Biochemist: The target is a DinB family protein from Chitinophaga: MEADIRIAADSAISEMAGLLASCSQQQANQVPFAGSWTAAQVAEHIRMSVGGCVELLQGGAKPTTDRAPDAKVEDVKVFLNFDIKMQSPDFILPEDKEYDKDALVKEMENIRRGLNGALGGKDLTETLTDFDFPFLGQMTRLEVLHFATYHTLRHSHQLKKIIKTLRGVEV

The starting design is a 70-residue minibinder: GEELKEEIRRVLKEEFYLLQGFFGDSPKPFDPDNFVLPPEMIDFLKRALLRIMEKRHPGITEEEILEAIQ

Here is the predicted structure of the unmutated complex.
């Protein structure tokens, strides 16, 4: 499980980087339909959120004594249910600006390396204390790795649909 | 009672608002005063709210959670 999730996290981020890299600068910044995020905005969302996970993984931690260290993983799978659709709050609407696509791809690779480095020698069963995830509260390193993986996979699914729309392929 | 249900609903609104920040897949702005819970989330919400609420209300049941959010 632990080794598998490390590989899965690495693969998920690499997949998103590859999807974004397959776009031209213009495509990455093209709105695919009214009200949608662009491909660059989706990637920027992941850069910020998974980048935050890298910082969290290196921060304060305590032994987990109140539950199994993977007890919240099933709840984190909510991100893999692609039939769930939610409205975006006003405070997280991305800026209406052009993003540098090649720079975002590079940042995704930096995050992948940062994630792998953040885990070196650390006990994945410890609970990270610096952040309460909505509904989930404080999570273990193992649970945060599942979050980073599933959250990235969800947005890669979104990104694939954006790319198909921009190419005129059936979505 | 009704005070408990109102507390559950308040916690739901606060946490749901924050959770939506991670999803970011709807083009429509969120209206916290008038939203409909996706039916697909009911199991997740039940487990998550039970965990949150049990700390303040030991012995709270899944039925009490479901009555508040459905």
């Amino acid at each position: 499980m632990e080794a598998d999730i490390r590989i899965a996290a690495d693969s998920a981020i690499s997949e998103m980087a590859g999807l974004l890299a397959s776009c031209s600068q213009q495509q990455a910044n093209q709105v695919p339909f009214a009200g949608s995020w662009t491909a660059a905005q989706v990637a920027e969302h992941i850069r910020m959120s998974v980048g935050g996970c890298v910082e969290l993984l290196q921060g304060g931690a305590k032994p987990t004594t109140d539950r199994a260290p993977d007890a919240k993983v099933e709840d984190v799978k909510v991100f893999l249910n692609f039939d769930i659709k939610m409205q975006s709050p006003d405070f997280i609407l991305p800026e209406d600006k052009e993003y540098d696509k090649d720079a975002l791809v590079k940042e995704m690779e930096n995050i992948r390396r940062g994630l792998n480095g953040a885990l070196g020698g650390k006990d994945l069963t410890e609970t990270l204390t610096d952040f309460d995830f909505p509904f989930l509260g404080q999570m273990t390193r193992l649970e945060v790795l599942h979050f980073a993986t599933y959250h990235t996979l969800r947005h890669s699914h979104q990104l694939k649909k954006i790319i198909k729309t921009l190419r005129g392929v059936e979505v | 009672g009704e005070e408990l249900k109102e507390e559950i609903r308040r916690v739901l609104k606060e946490e749901f608002y924050l959770l939506q920040g991670f999803f970011g897949d709807s083009p429509k702005p969120f209206d916290p005063d008038n939203f409909v819970l996706p039916p697909e989330m009911i199991d997740f919400l039940k487990r998550a709210l039970l965990r949150i609420m049990e700390k303040r209300h030991p012995g709270i049941t899944e039925e009490e959670i479901l009555e508040a959010i459905q």

How does it sit?

Structural biologist: All structures and outcomes here are computed, and none has experimental confirmation. Two binder helices surround target Phe135, while the binder's loop runs along target residues 86 to 88.

Biochemist: Binder Glu40, in helix 2, rests on target Ile84. Does E40Q enhance predicted binding?

Structural biologist: No, it is essentially unaltered. Gln40 keeps that contact and adds a hydrogen bond to the target's Asp83 backbone. The charge seems dispensable, and the starting design remains the running best.

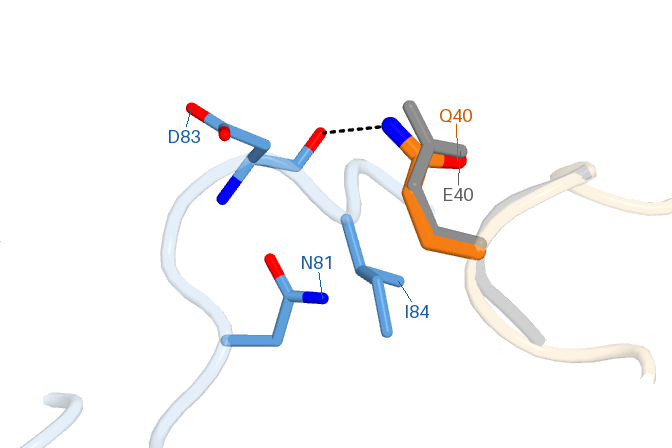
E40Q near target Asp83 and Ile84, with the old side chain gray, the new one orange and target residues blue. In every panel, a dashed line is a polar contact in that particular model; the discussion ignores those that don't recur across predictions.

Biochemist: Loop residue Ser26 touches target Gln87, and its backbone hydrogen-bonds to target Ser88. Tell me what S26T does to affinity.

Structural biologist: It leaves predicted affinity unchanged. Thr26 still bonds to Ser88 through its backbone, which probably makes the extra methyl unimportant.

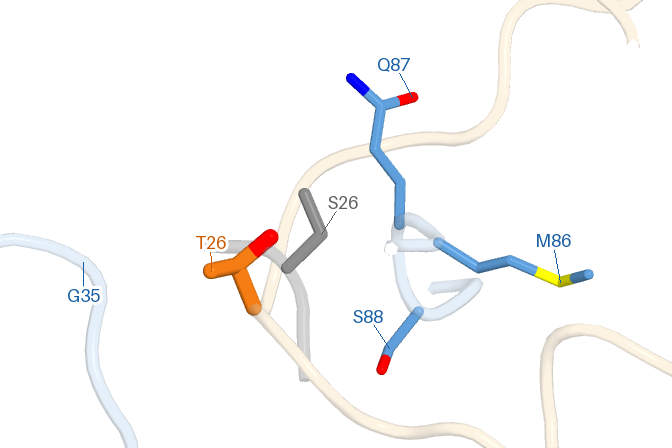
S26T beside target Gln87 and Ser88.

Biochemist: Phe22, in helix 1, lies among target Phe79, Phe131, Pro134, Phe147 and His151, its backbone bonding to target His45, His151 and His155. Would F22V bind better or worse than the running best?

Structural biologist: Worse, in the prediction. Val22 retains only Pro134, Phe147 and the His45 bond. A short, branched side chain probably cannot fill this aromatic pocket.

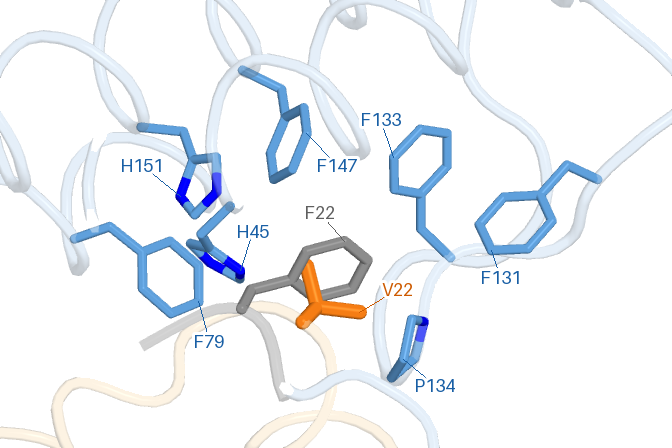
F22V among target Phe79, Phe131, Pro134 and Phe147.

Biochemist: Does F22Y, in that same pocket, enhance binding?

Structural biologist: No, predicted binding is diminished. Tyr22 keeps Phe79, Pro134 and Phe147 but loses the Phe131 contact and the His45 bond. Its hydroxyl may sit awkwardly in greasy surroundings.

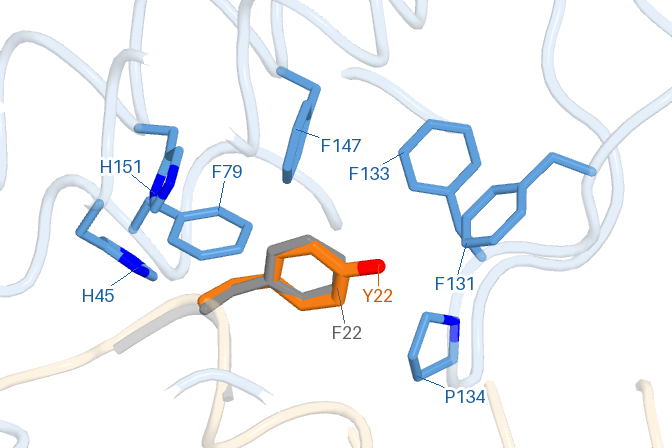
F22Y among target His45, Phe79, Phe131 and Phe147.

Biochemist: Arg51, in helix 2, forms a salt bridge with target Asp75 but also lies against the like-charged target Lys72. What does R51Q do to affinity?

Structural biologist: It lowers predicted affinity. Gln51 finds no lasting partner, so the salt bridge apparently outweighs any repulsion.

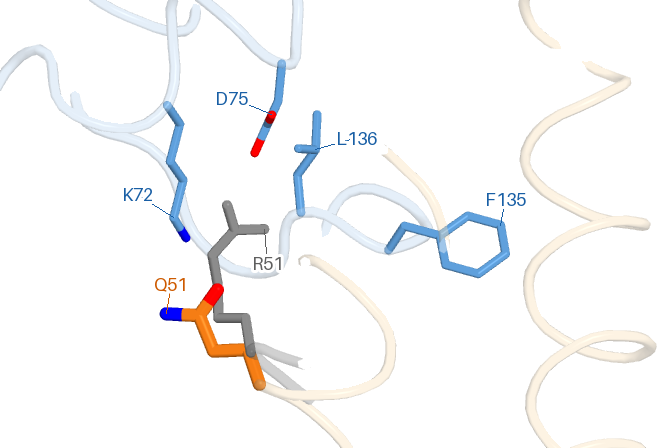
R51Q near target Lys72 and Asp75.

Biochemist: Loop residue Lys28 touches target Gln87, and Phe44 in helix 2 meets target Asp75, Val78 and Phe135. Would K28N with F44R bind better or worse?

Structural biologist: Far worse, as modelled, and the binder shifts position. Asn28 only grazes the target. Arg44 pairs with Asp75 but leaves Phe135, and binder Phe22 loses part of its pocket. I suspect the lost ring, though this pair cannot separate the mutations.

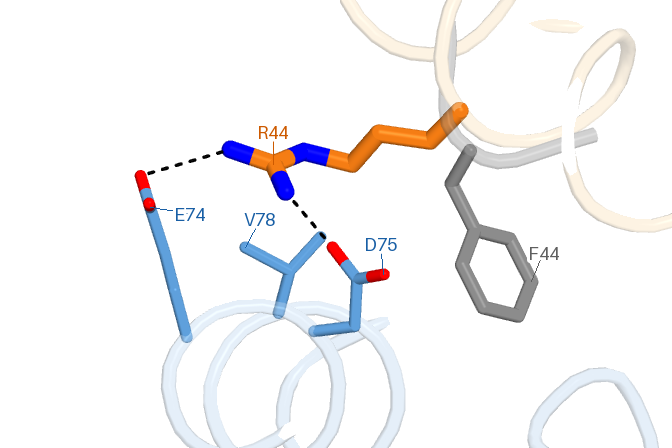
F44R near target Asp75 and Val78, with the old binder laid onto the new pose.

Biochemist: Loop residue Pro27 touches target Gly35, and Leu45 in helix 2 touches target Phe135. Does P27K with L45V enhance binding?

Structural biologist: Yes, predicted binding is enhanced, and this becomes the running best. Lys27 makes a backbone-to-backbone hydrogen bond with Gly35 and reaches target Trp37, while Val45 stays on Phe135. Unlike proline, lysine has a backbone NH to donate, which may help, but either mutation could be responsible.

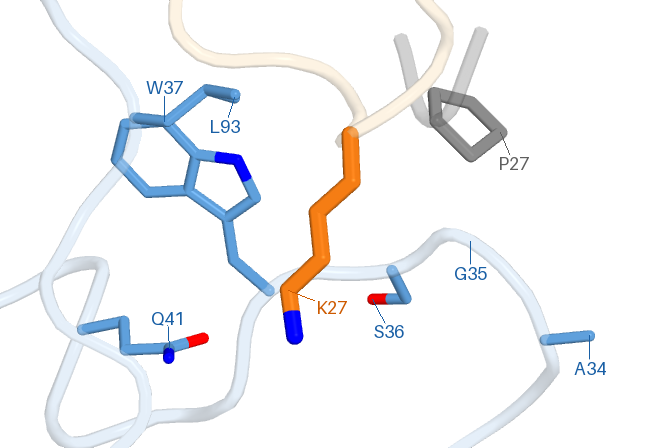
P27K beside target Gly35 and Trp37.

Biochemist: Loop residue Pro29 only brushes target Gln87. Tell me what P29V does to affinity.

Structural biologist: It leaves predicted affinity about the same. Val29 stays peripheral. Binder Lys28 and Phe30 gain backbone bonds to target Ser88 without evident benefit, so Pro29 stays.

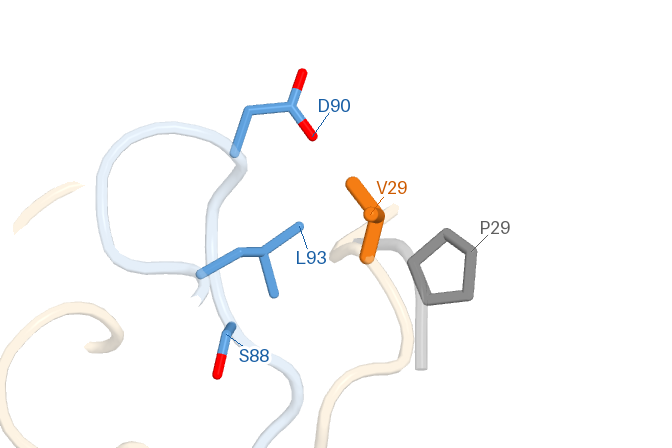
P29V near target Ser88, Asp90 and Leu93.

Biochemist: In helix 1, Leu12 contacts target Phe135, and Tyr17 lies on target Pro89 and Phe91. Would L12E with Y17M be better or worse?

Structural biologist: Worse than the running best, by prediction. Both new residues make only glancing contact. A carboxylate is a poor partner for a phenyl ring, though either mutation might carry the cost.

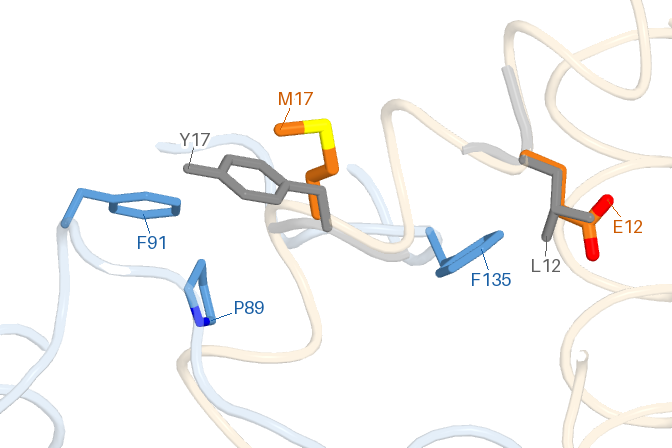
L12E and Y17M with target Pro89, Phe91 and Phe135.

Biochemist: Ala48, in helix 2, also touches target Phe135. Does A48G enhance binding?

Structural biologist: Yes, the prediction improves, making this the running best. Gly48 hardly meets Phe135. Glycine usually destabilizes helices, but removing the methyl may let the target's ring settle in. The loop's backbone bonds to target Ser88 also appear, yet they brought no gain with P29V, so the contacts don't settle the cause.

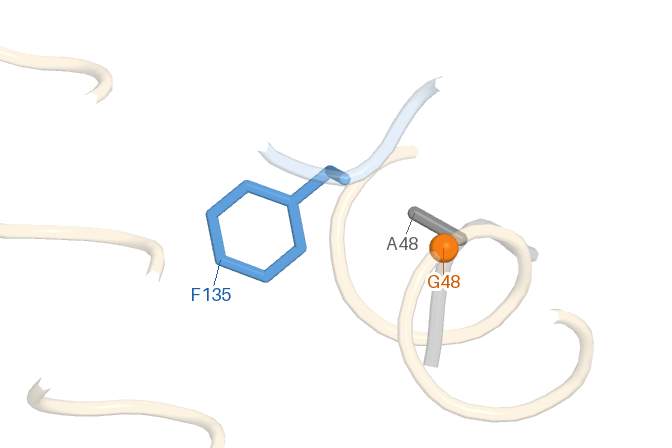
A48G beside target Phe135.

Biochemist: Binder Phe44 now contacts target Asp75, Val78, Phe135 and Leu136. What does F44R alone do to affinity?

Structural biologist: It lowers predicted affinity sharply, and the binder shifts again. Arg44 forms a salt bridge with Asp75 but abandons Phe135 and Leu136, and binder Phe22 is partly dislodged. This mutation suffices for a large loss, probably because the ring helps seat the whole binder.

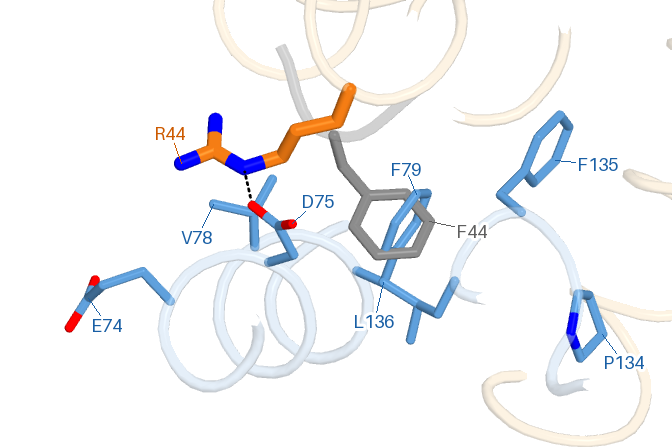
F44R among target Asp75, Val78, Phe135 and Leu136.

Biochemist: Binder Tyr17 still lies on target Pro89 and Phe91, and binder Glu40 on target Ile84. Would Y17M with E40N be better or worse?

Structural biologist: Neither; the prediction is about the same. Met17 keeps Phe91, and Asn40 keeps Ile84. Both positions seem tolerant, which points toward L12E as the earlier liability.

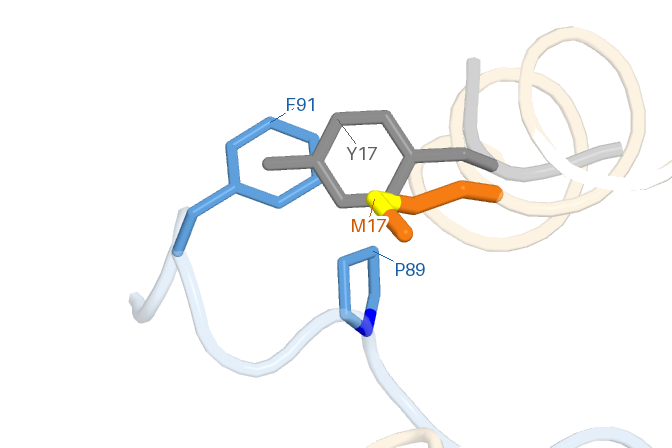
Y17M beside target Pro89 and Phe91.

Biochemist: In helix 1, Gln20 touches target Met86 and Pro89 and bonds to the target's Gln87 backbone. Binder Phe23 meets target Phe79, Ile84, Met86 and Arg154. Does Q20N with F23M enhance binding?

Structural biologist: No, predicted binding is essentially unaltered. Asn20 reproduces the glutamine's contacts, and Met23 covers the same patch plus target Val78, so a flexible hydrophobic side chain seems adequate there. Binder Asp25 loses its salt bridge to Arg154 with no net penalty.

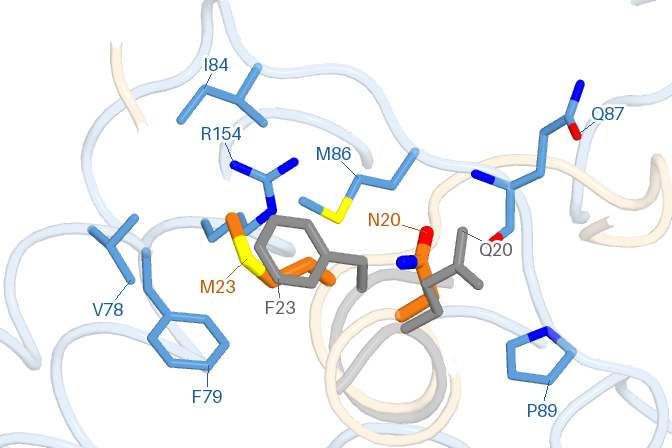
Q20N and F23M among target Phe79, Ile84, Met86, Gln87 and Arg154.

Biochemist: Binder Gln20 keeps those contacts, and binder Lys27 bonds to target Gly35 while lying along target Ser36 and Trp37. Tell me what Q20F with K27P does.

Structural biologist: It lowers predicted affinity. Both residues still touch their neighbours, but the hydrogen bonds to target Gln87 and Gly35 disappear. That fits a need for a backbone NH at 27, although Phe20 could contribute.

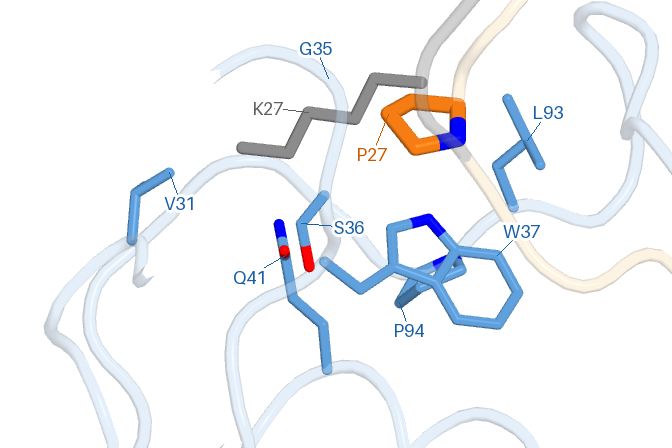
K27P beside target Gly35, Ser36 and Trp37.

Biochemist: Binder Leu12 rests on target Phe135. Would L12I bind better or worse?

Structural biologist: Worse, in the model. Ile12 scarcely reaches the ring. It is just as hydrophobic but branches nearer the backbone, so shape probably matters.

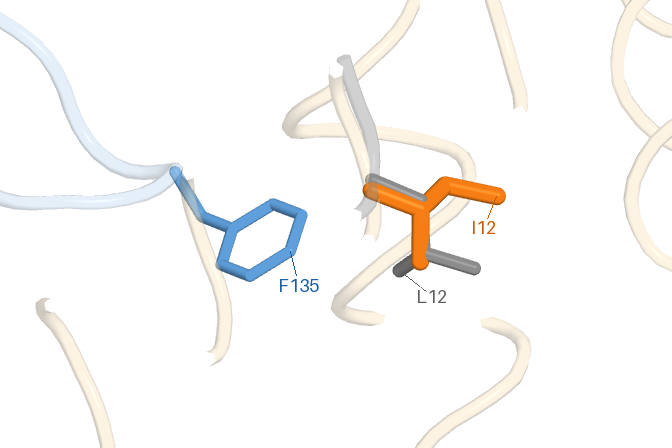
L12I beside target Phe135.

Biochemist: Binder Gly48 makes little contact with target Phe135. Does G48M enhance binding?

Structural biologist: No, predicted binding is diminished. Met48 reaches Phe135 and target Asp75, but binder Leu12 loses Phe135 and binder Arg51 loses target Lys72. Bulk here seems to displace other contacts, consistent with glycine outdoing alanine.

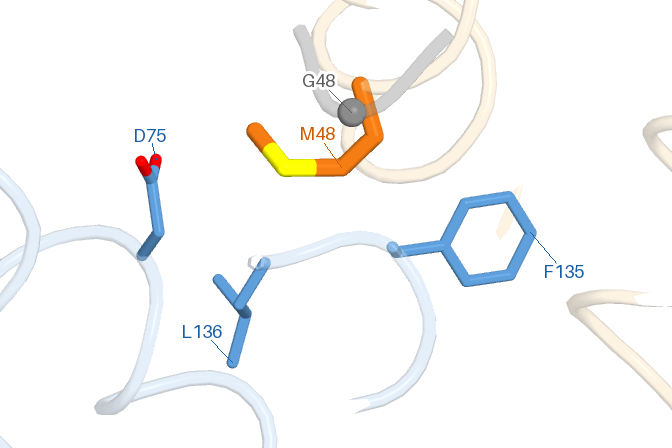
G48M near target Asp75 and Phe135.

Biochemist: Binder Gln20 bonds to target Gln87, and binder Phe22 fills its pocket, now including target Phe133. What does Q20M with F22Y do to affinity?

Structural biologist: It leaves predicted affinity about the same. Met20 keeps target Met86 and Pro89 without the hydrogen bond, while Tyr22 misses target Phe131 and Phe133. F22Y alone was unfavorable earlier, so Met20 or the intervening mutations may compensate; the contacts don't show how.

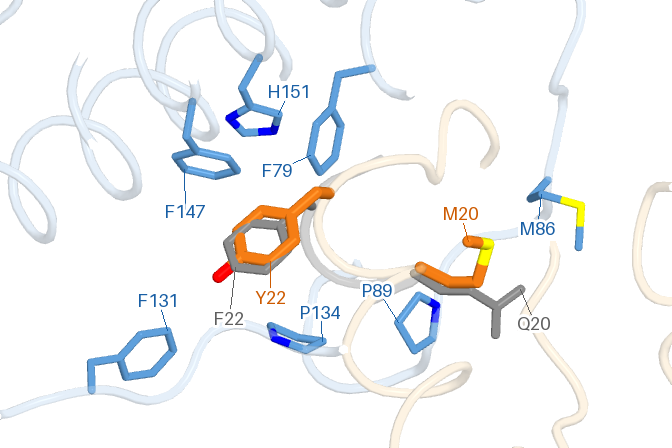
Q20M and F22Y with target Phe79, Met86, Pro89 and Phe147.

Biochemist: Which design comes out best overall?

Structural biologist: The one carrying P27K, L45V and A48G: GEELKEEIRRVLKEEFYLLQGFFGDSKKPFDPDNFVLPPEMIDFVKRGLLRIMEKRHPGITEEEILEAIQ

It is predicted to bind far better than the start, with a confidently modelled interface.

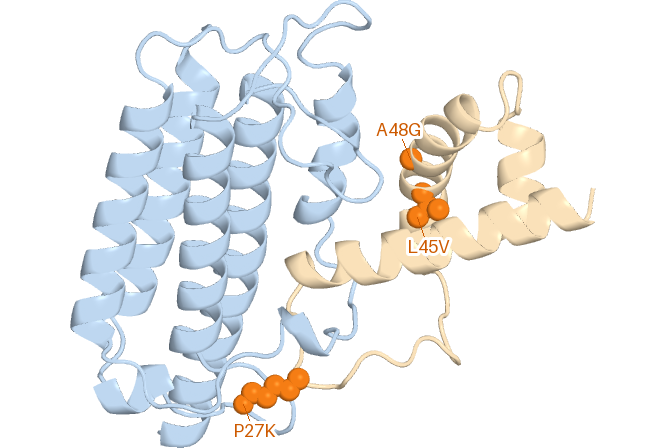
The final complex, with the target pale blue, the binder pale orange and side chains differing from the start as orange spheres.

Biochemist: So what does this target want from a binder?

Structural biologist: The predictions favor a hydrophobic surround for target Phe135, with leucine at binder position 12, phenylalanine at 44 and room left by glycine at 48. They favor phenylalanine at 22 for the aromatic pocket, with tyrosine tolerated in one combination, and arginine at 51 for target Asp75. Lysine at 27, bonding through its backbone to target Gly35, is favored together with valine at 45. Positions 17, 20, 23, 26, 29 and 40 accept some substitution, several only tested in pairs. The predictions argue against arginine at 44 above all, and also against valine at 22, isoleucine at 12, bulk at 48, losing the charge at 51 and probably proline at 27.